The target is an HTH homing endonuclease.

Target sequence: MSKDKNKLVKRKAYYSWKNMCYRCYNKEHQRYKSYGSVGVYVSDRWLDFNNYLNDLPKIEGWDIDLYLQGTIFLDKDSKVVGNKEYSLDKCKFITISENNKYKPNQQKLTVGILPSGEKHEFYNQSEFAREHNLRQGSISECLNGKLKTHRKWKFYIK

Starting binder sequence: MSNIEKLKELRKKGKELLEEKKSPEETIKELKKLLEEALEVAKPYPEFKKDLEEIKNMDLDKNSIILVIMVINALLYVEQPIEEAQ

Folding the sequences together gives this model.
Amino acid sequence: MSKDKNKLVKRKAYYSWKNMCYRCYNKEHQRYKSYGSVGVYVSDRWLDFNNYLNDLPKIEGWDIDLYLQGTIFLDKDSKVVGNKEYSLDKCKFITISENNKYKPNQQKLTVGILPSGEKHEFYNQSEFAREHNLRQGSISECLNGKLKTHRKWKFYIK
Amino acid sequence: MSNIEKLKELRKKGKELLEEKKSPEETIKELKKLLEEALEVAKPYPEFKKDLEEIKNMDLDKNSIILVIMVINALLYVEQPIEEAQ
């Protein structure tokens, strides 16, 4: 049972670690202009995945179940004002609500339009899909042009 | 040499390349050589191979060395976590 959670943590941590490093160092990453190009970087210790993985339980706000549920996120901005470093002592885990409050530009504002012309603005596709009985994947396909509509809704990035 | 030993060797070369005071041209030449060796180890791993090929096609600079080291560290994770084996 705990071995299964540890395996799931390792898998989730690997992809979050890769994404963190790529937005700091890969000029072609979608988020590079908000991270690497403005001087955000990863500590030398955390460039090694094993160090990053072993440090996760030591980070303020860590909870294994919340992490696996996708309801907490690693944050470099709220613990130290003006921080540019991803590291154990300068990051903490924050909730989705806290993340949306402080980083609206990193979650692209999306507009959903009904045939009536009624508009709904949202940042989180999965949350919006749940609230309106839609499929998140179909919202994504509308945004990239693979679908024209999803259950009468049209979507665009504002 | 095992894949793990090769990956550790490539990681060491990458770290040395970051620290060395070579010309930009010599640095890029060595980085391309490092990339080709890493691509060979990554053959069984399509995701990592794709990542290395994307790096190879970038306008290469010192950040590119860091990205290659990171993919090497990811390959080491898949082959065997080393720091836990103390």

All structures and effects on binding described here are computed, and none has been tested by experiment.

The first variant is F48->M/M58->Q. Binder F48, in helix 3, packs against target Y14, and the loop residue M58 rests on target N26. The modelled interface improves, and this becomes the working design. M48 keeps the Y14 contact, while Q58 hydrogen-bonds to N26 and reaches target E28. An amide plausibly suits this polar loop, although the two changes cannot be credited separately.

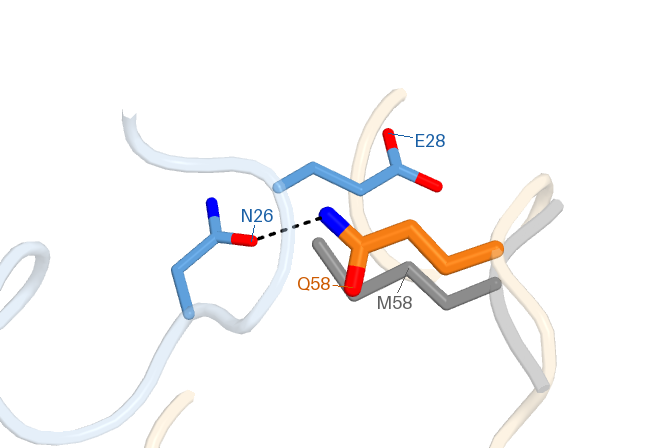
M58->Q with target N26 and E28; in the close-ups, the old side chain is gray, the new one orange and target residues blue. These views use one predicted model apiece and draw its polar contacts as dashes; the discussion ignores those that don't recur across predictions.

M48->W/Q58->R replaces the same binder residues, which contact target Y14 and the N26/E28 pair, respectively. Predicted binding is greatly reduced. W48 finds no stable partner, and R58 touches E28 but loses the hydrogen bond to N26. Either loss could be responsible.

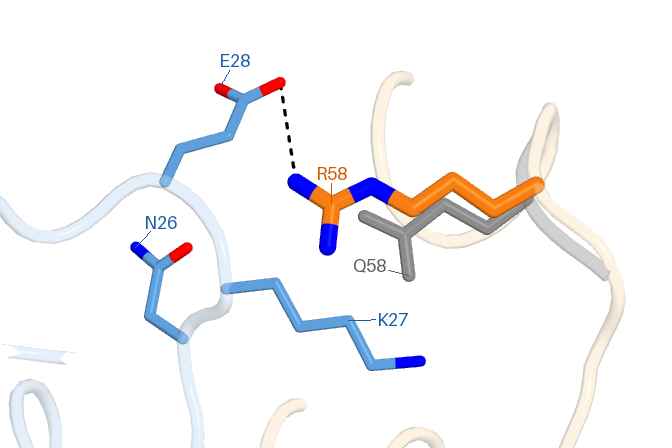
Q58->R with target N26, K27 and E28, the old binder superposed on the new pose.

In M70->F/Q86->E, the outgoing helix 4 methionine lies against target W17, C21 and Y22, whereas the terminal glutamine has no lasting contact. The predicted effect is strongly negative. F70 keeps those partners and adds target K18, and E86 remains unengaged. These contacts do not explain the decline.

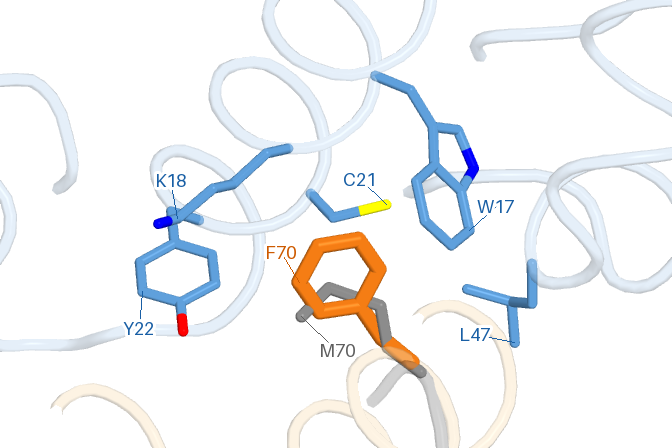
M70->F with target W17, K18, C21, Y22 and L47.

D51->E lengthens a helix 3 side chain that forms a salt bridge with target K18. By the model, this variant is less likely to bind. E51 retains the bridge and also packs against and hydrogen-bonds to target Y22. The added contacts bring no net benefit, perhaps because the longer side chain is harder to accommodate.

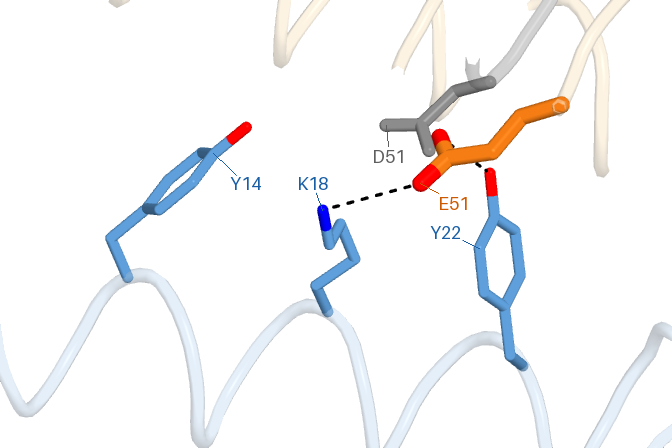
D51->E with target Y14, K18 and Y22.

N63->L/Y77->I alters two sites in helix 4. N63 lies against target Y25 and hydrogen-bonds to its backbone and to target Y32, while Y77 covers target F49, N50 and L53. The modelled interface deteriorates sharply. L63 only grazes target N26, and I77 keeps F49 and N50 and makes a backbone hydrogen bond to target K10. The binder shifts, gaining contacts with target R11 and Y15 but losing salt bridges to K18 and K27. Losing either the asparagine's hydrogen bonds or the tyrosine's ring may unsettle the pose.

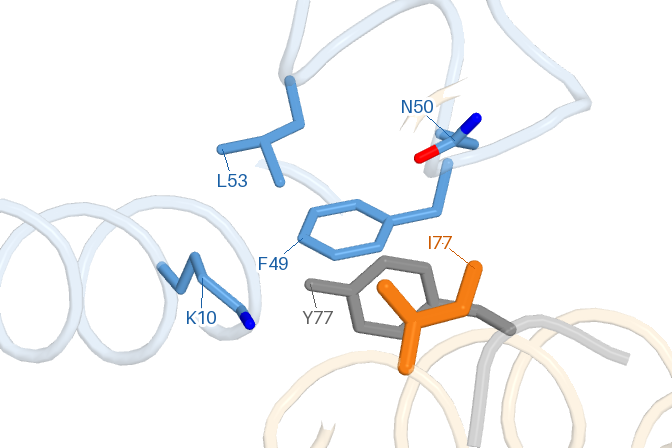
Y77->I with target K10, F49, N50 and L53.

E47->L removes a helix 3 carboxylate that hydrogen-bonds to target Y15 and pairs with target K18. The predicted effect is negative. Binder L47 merely brushes Y15, and a hydrocarbon side chain can replace neither polar interaction, which probably accounts for the loss.

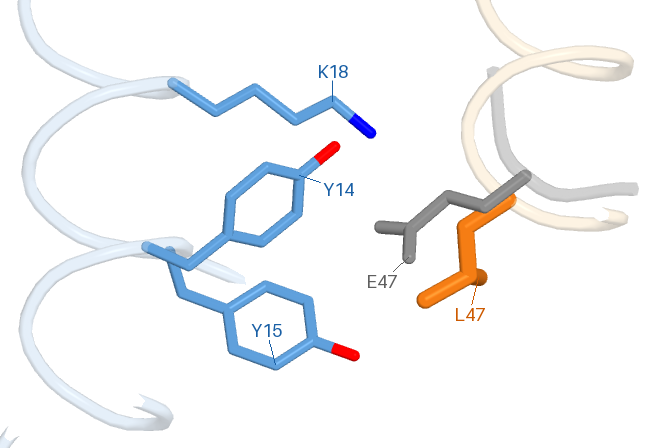
E47->L with target Y14, Y15 and K18.

M70->N puts a short amide in place of the binder methionine that contacts target W17, C21 and Y22. The variant is far less likely to bind, by the model, and no reliable pose emerges. Asparagine is presumably too small and polar for this hydrophobic patch.

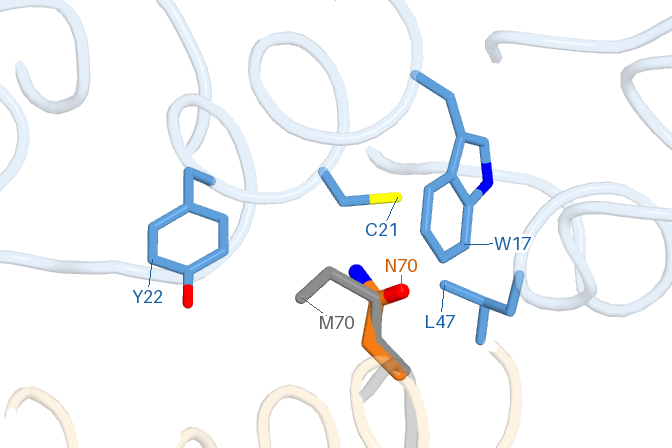
M70->N with target W17, C21, Y22 and L47, the variant superposed on the earlier design's pose.

With Y77->L, the binder exchanges the ring that lies against target F49, N50 and L53 for a branched aliphatic group. Predicted binding falls steeply. L77 touches target K10 and F49 but not N50 or L53, suggesting that leucine cannot cover the same surface.

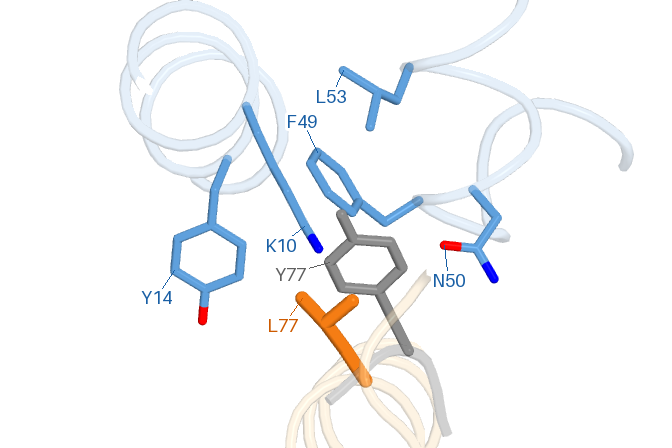
Y77->L with target K10, Y14, F49, N50 and L53.

Y77->R places a long, charged side chain at the same site beside target F49, N50 and L53. The modelled interface deteriorates markedly. R77 packs against F49 and hydrogen-bonds to N50, but loses L53 and brings its positive charge close to target K10. Repulsion may compound the loss of the ring.

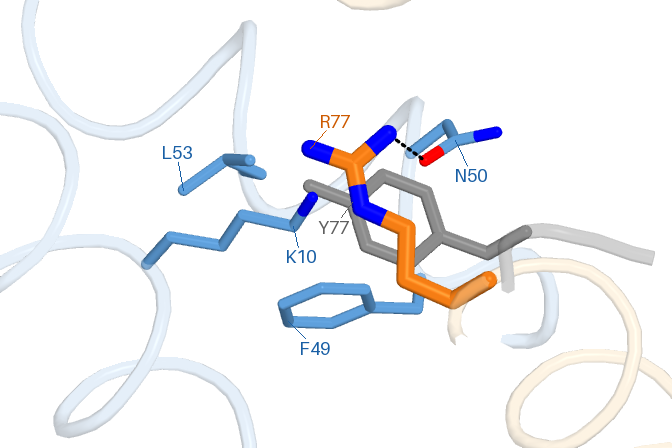
Y77->R with target K10, F49, N50 and L53.

The next variant carries M70->F alone, again replacing the methionine that meets target W17, C21 and Y22. Predicted binding is reduced. F70 contacts W17 and C21 but no longer Y22, and a rigid ring may fit this patch less well than a flexible chain. The decline is smaller than with M70->F/Q86->E, so Q86->E may have contributed there.

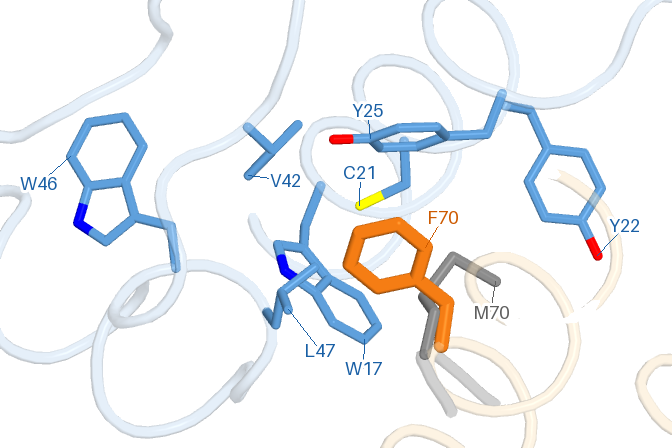
M70->F with target W17, C21, Y22, Y25, V42, W46 and L47.

A74->M enlarges a helix 4 residue whose methyl group touches target W17. The predicted effect is positive, and the change enters the working design, the first to do so since F48->M/M58->Q. M74 spans target Y14, W17 and F49, and binder E47 now also packs against Y14. Methionine probably fills space among the three rings that alanine leaves empty.

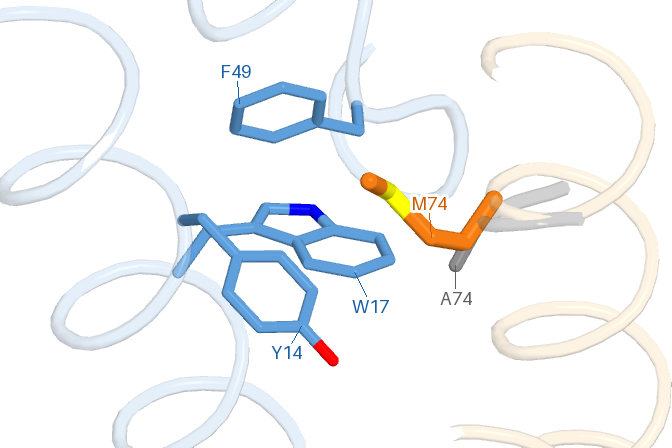
A74->M with target Y14, W17 and F49.

E47->H replaces the binder glutamate, which now hydrogen-bonds to target Y14 and Y15 while still pairing with K18. The modelled interface deteriorates. H47 holds no persistent contact with the target. Together with the leucine result, this suggests that the site needs the reach and charge of glutamate.

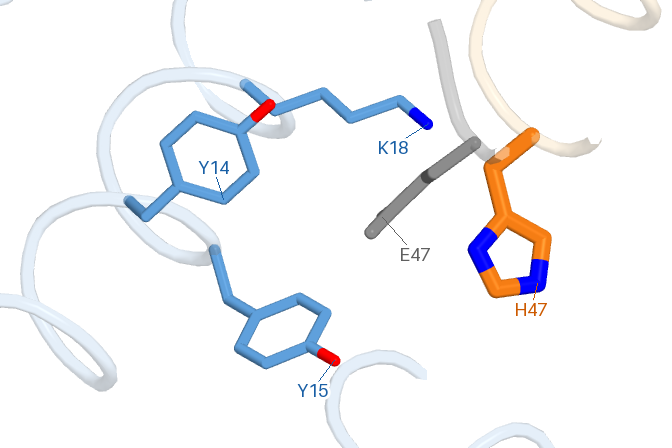
E47->H with target Y14, Y15 and K18.

D51->N neutralizes the binder aspartate paired with target K18 while preserving its size. By the model, the variant is more likely to bind, and it becomes the working design. N51 hydrogen-bonds to both K18 and target Y14, and binder M48 regains its packing against Y14. Given the result with glutamate, a short hydrogen-bonding side chain seems to matter more here than charge, perhaps because binder E47 already pairs with K18.

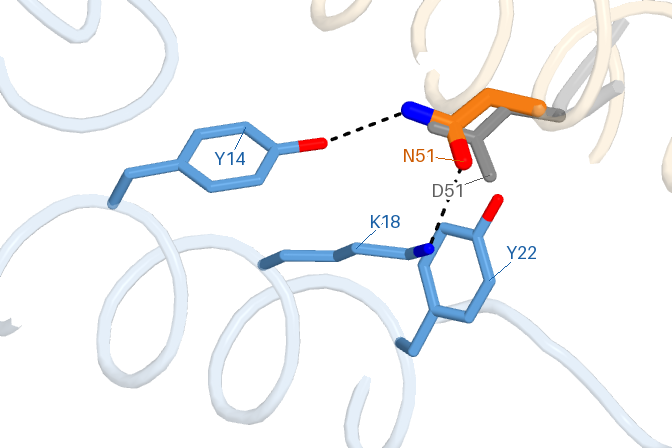
D51->N with target Y14, K18 and Y22.

Q80->W introduces a large ring at a binder loop position with no stable target contact. Predicted binding is much reduced. W80 packs against target N50, a gain that does not explain the result, though the bulky ring might disturb the end of helix 4.

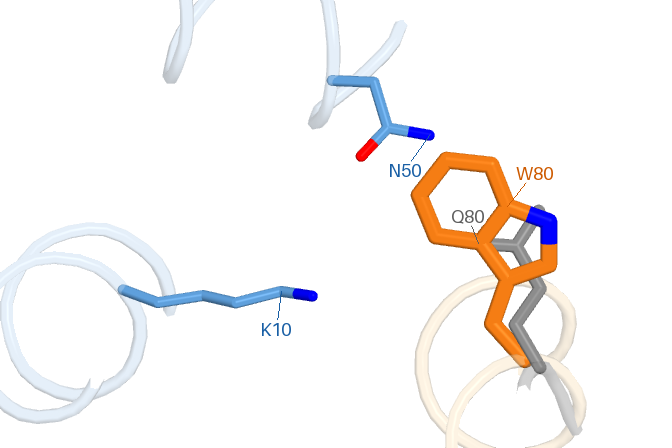
Q80->W with target K10 and N50, the old binder superposed on the new pose.

Q80->W/A85->E combines that tryptophan with an added negative charge near the binder's C terminus, where neither original residue steadily engages the target. The predicted effect is strongly negative. Neither new side chain finds a lasting partner, and binder N73 loses its packing against target D48. Since Q80->W alone causes a large decline, the role of A85->E is unclear.

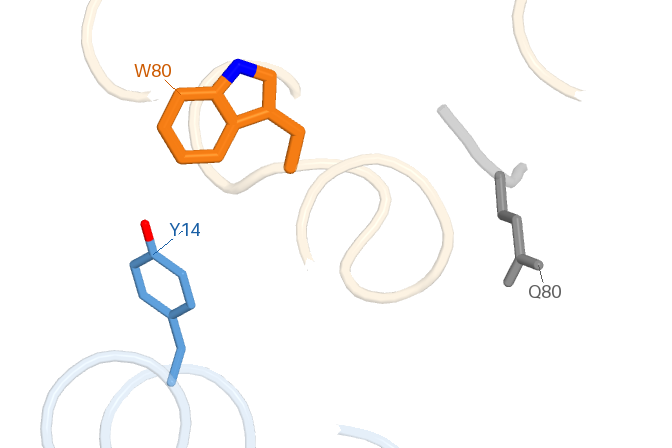
Q80->W with target Y14, the old binder superposed on the new pose.

The best design overall carries F48->M/D51->N/M58->Q/A74->M. Its interface is modelled with confidence, and its predicted binding is greatly improved over the start.

Final binder sequence: MSNIEKLKELRKKGKELLEEKKSPEETIKELKKLLEEALEVAKPYPEMKKNLEEIKNQDLDKNSIILVIMVINMLLYVEQPIEEAQ

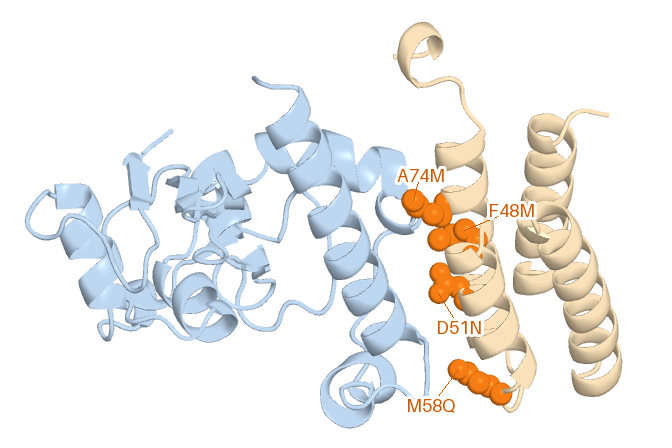
The final complex, with the target pale blue, the binder pale orange and side chains that differ from the start as orange spheres.

Against this target, the predictions favor a hydrophobic core on binder helix 4: flexible methionines at 70 and 74 for target Y14, W17, C21, Y22 and F49, and tyrosine at 77 beside target K10, F49 and N50. Binder I66 and L67 extend this surface to target Y25, although neither was varied. On helix 3, the favored side chains are glutamate at 47 and a short, neutral amide at 51, both engaging target Y14 and K18. Binder M48 against target Y14, Q58 at target N26, and N63 at target Y25 and Y32 also belong to the preferred interface, but were changed only in pairs.

The predictions argue against a ring or a short polar group at binder position 70, aliphatic or positive side chains at 77, leucine or histidine at 47, glutamate at 51 and tryptophan at 80. They reward side chains matched to each site in size and polarity, and an added contact is not by itself enough.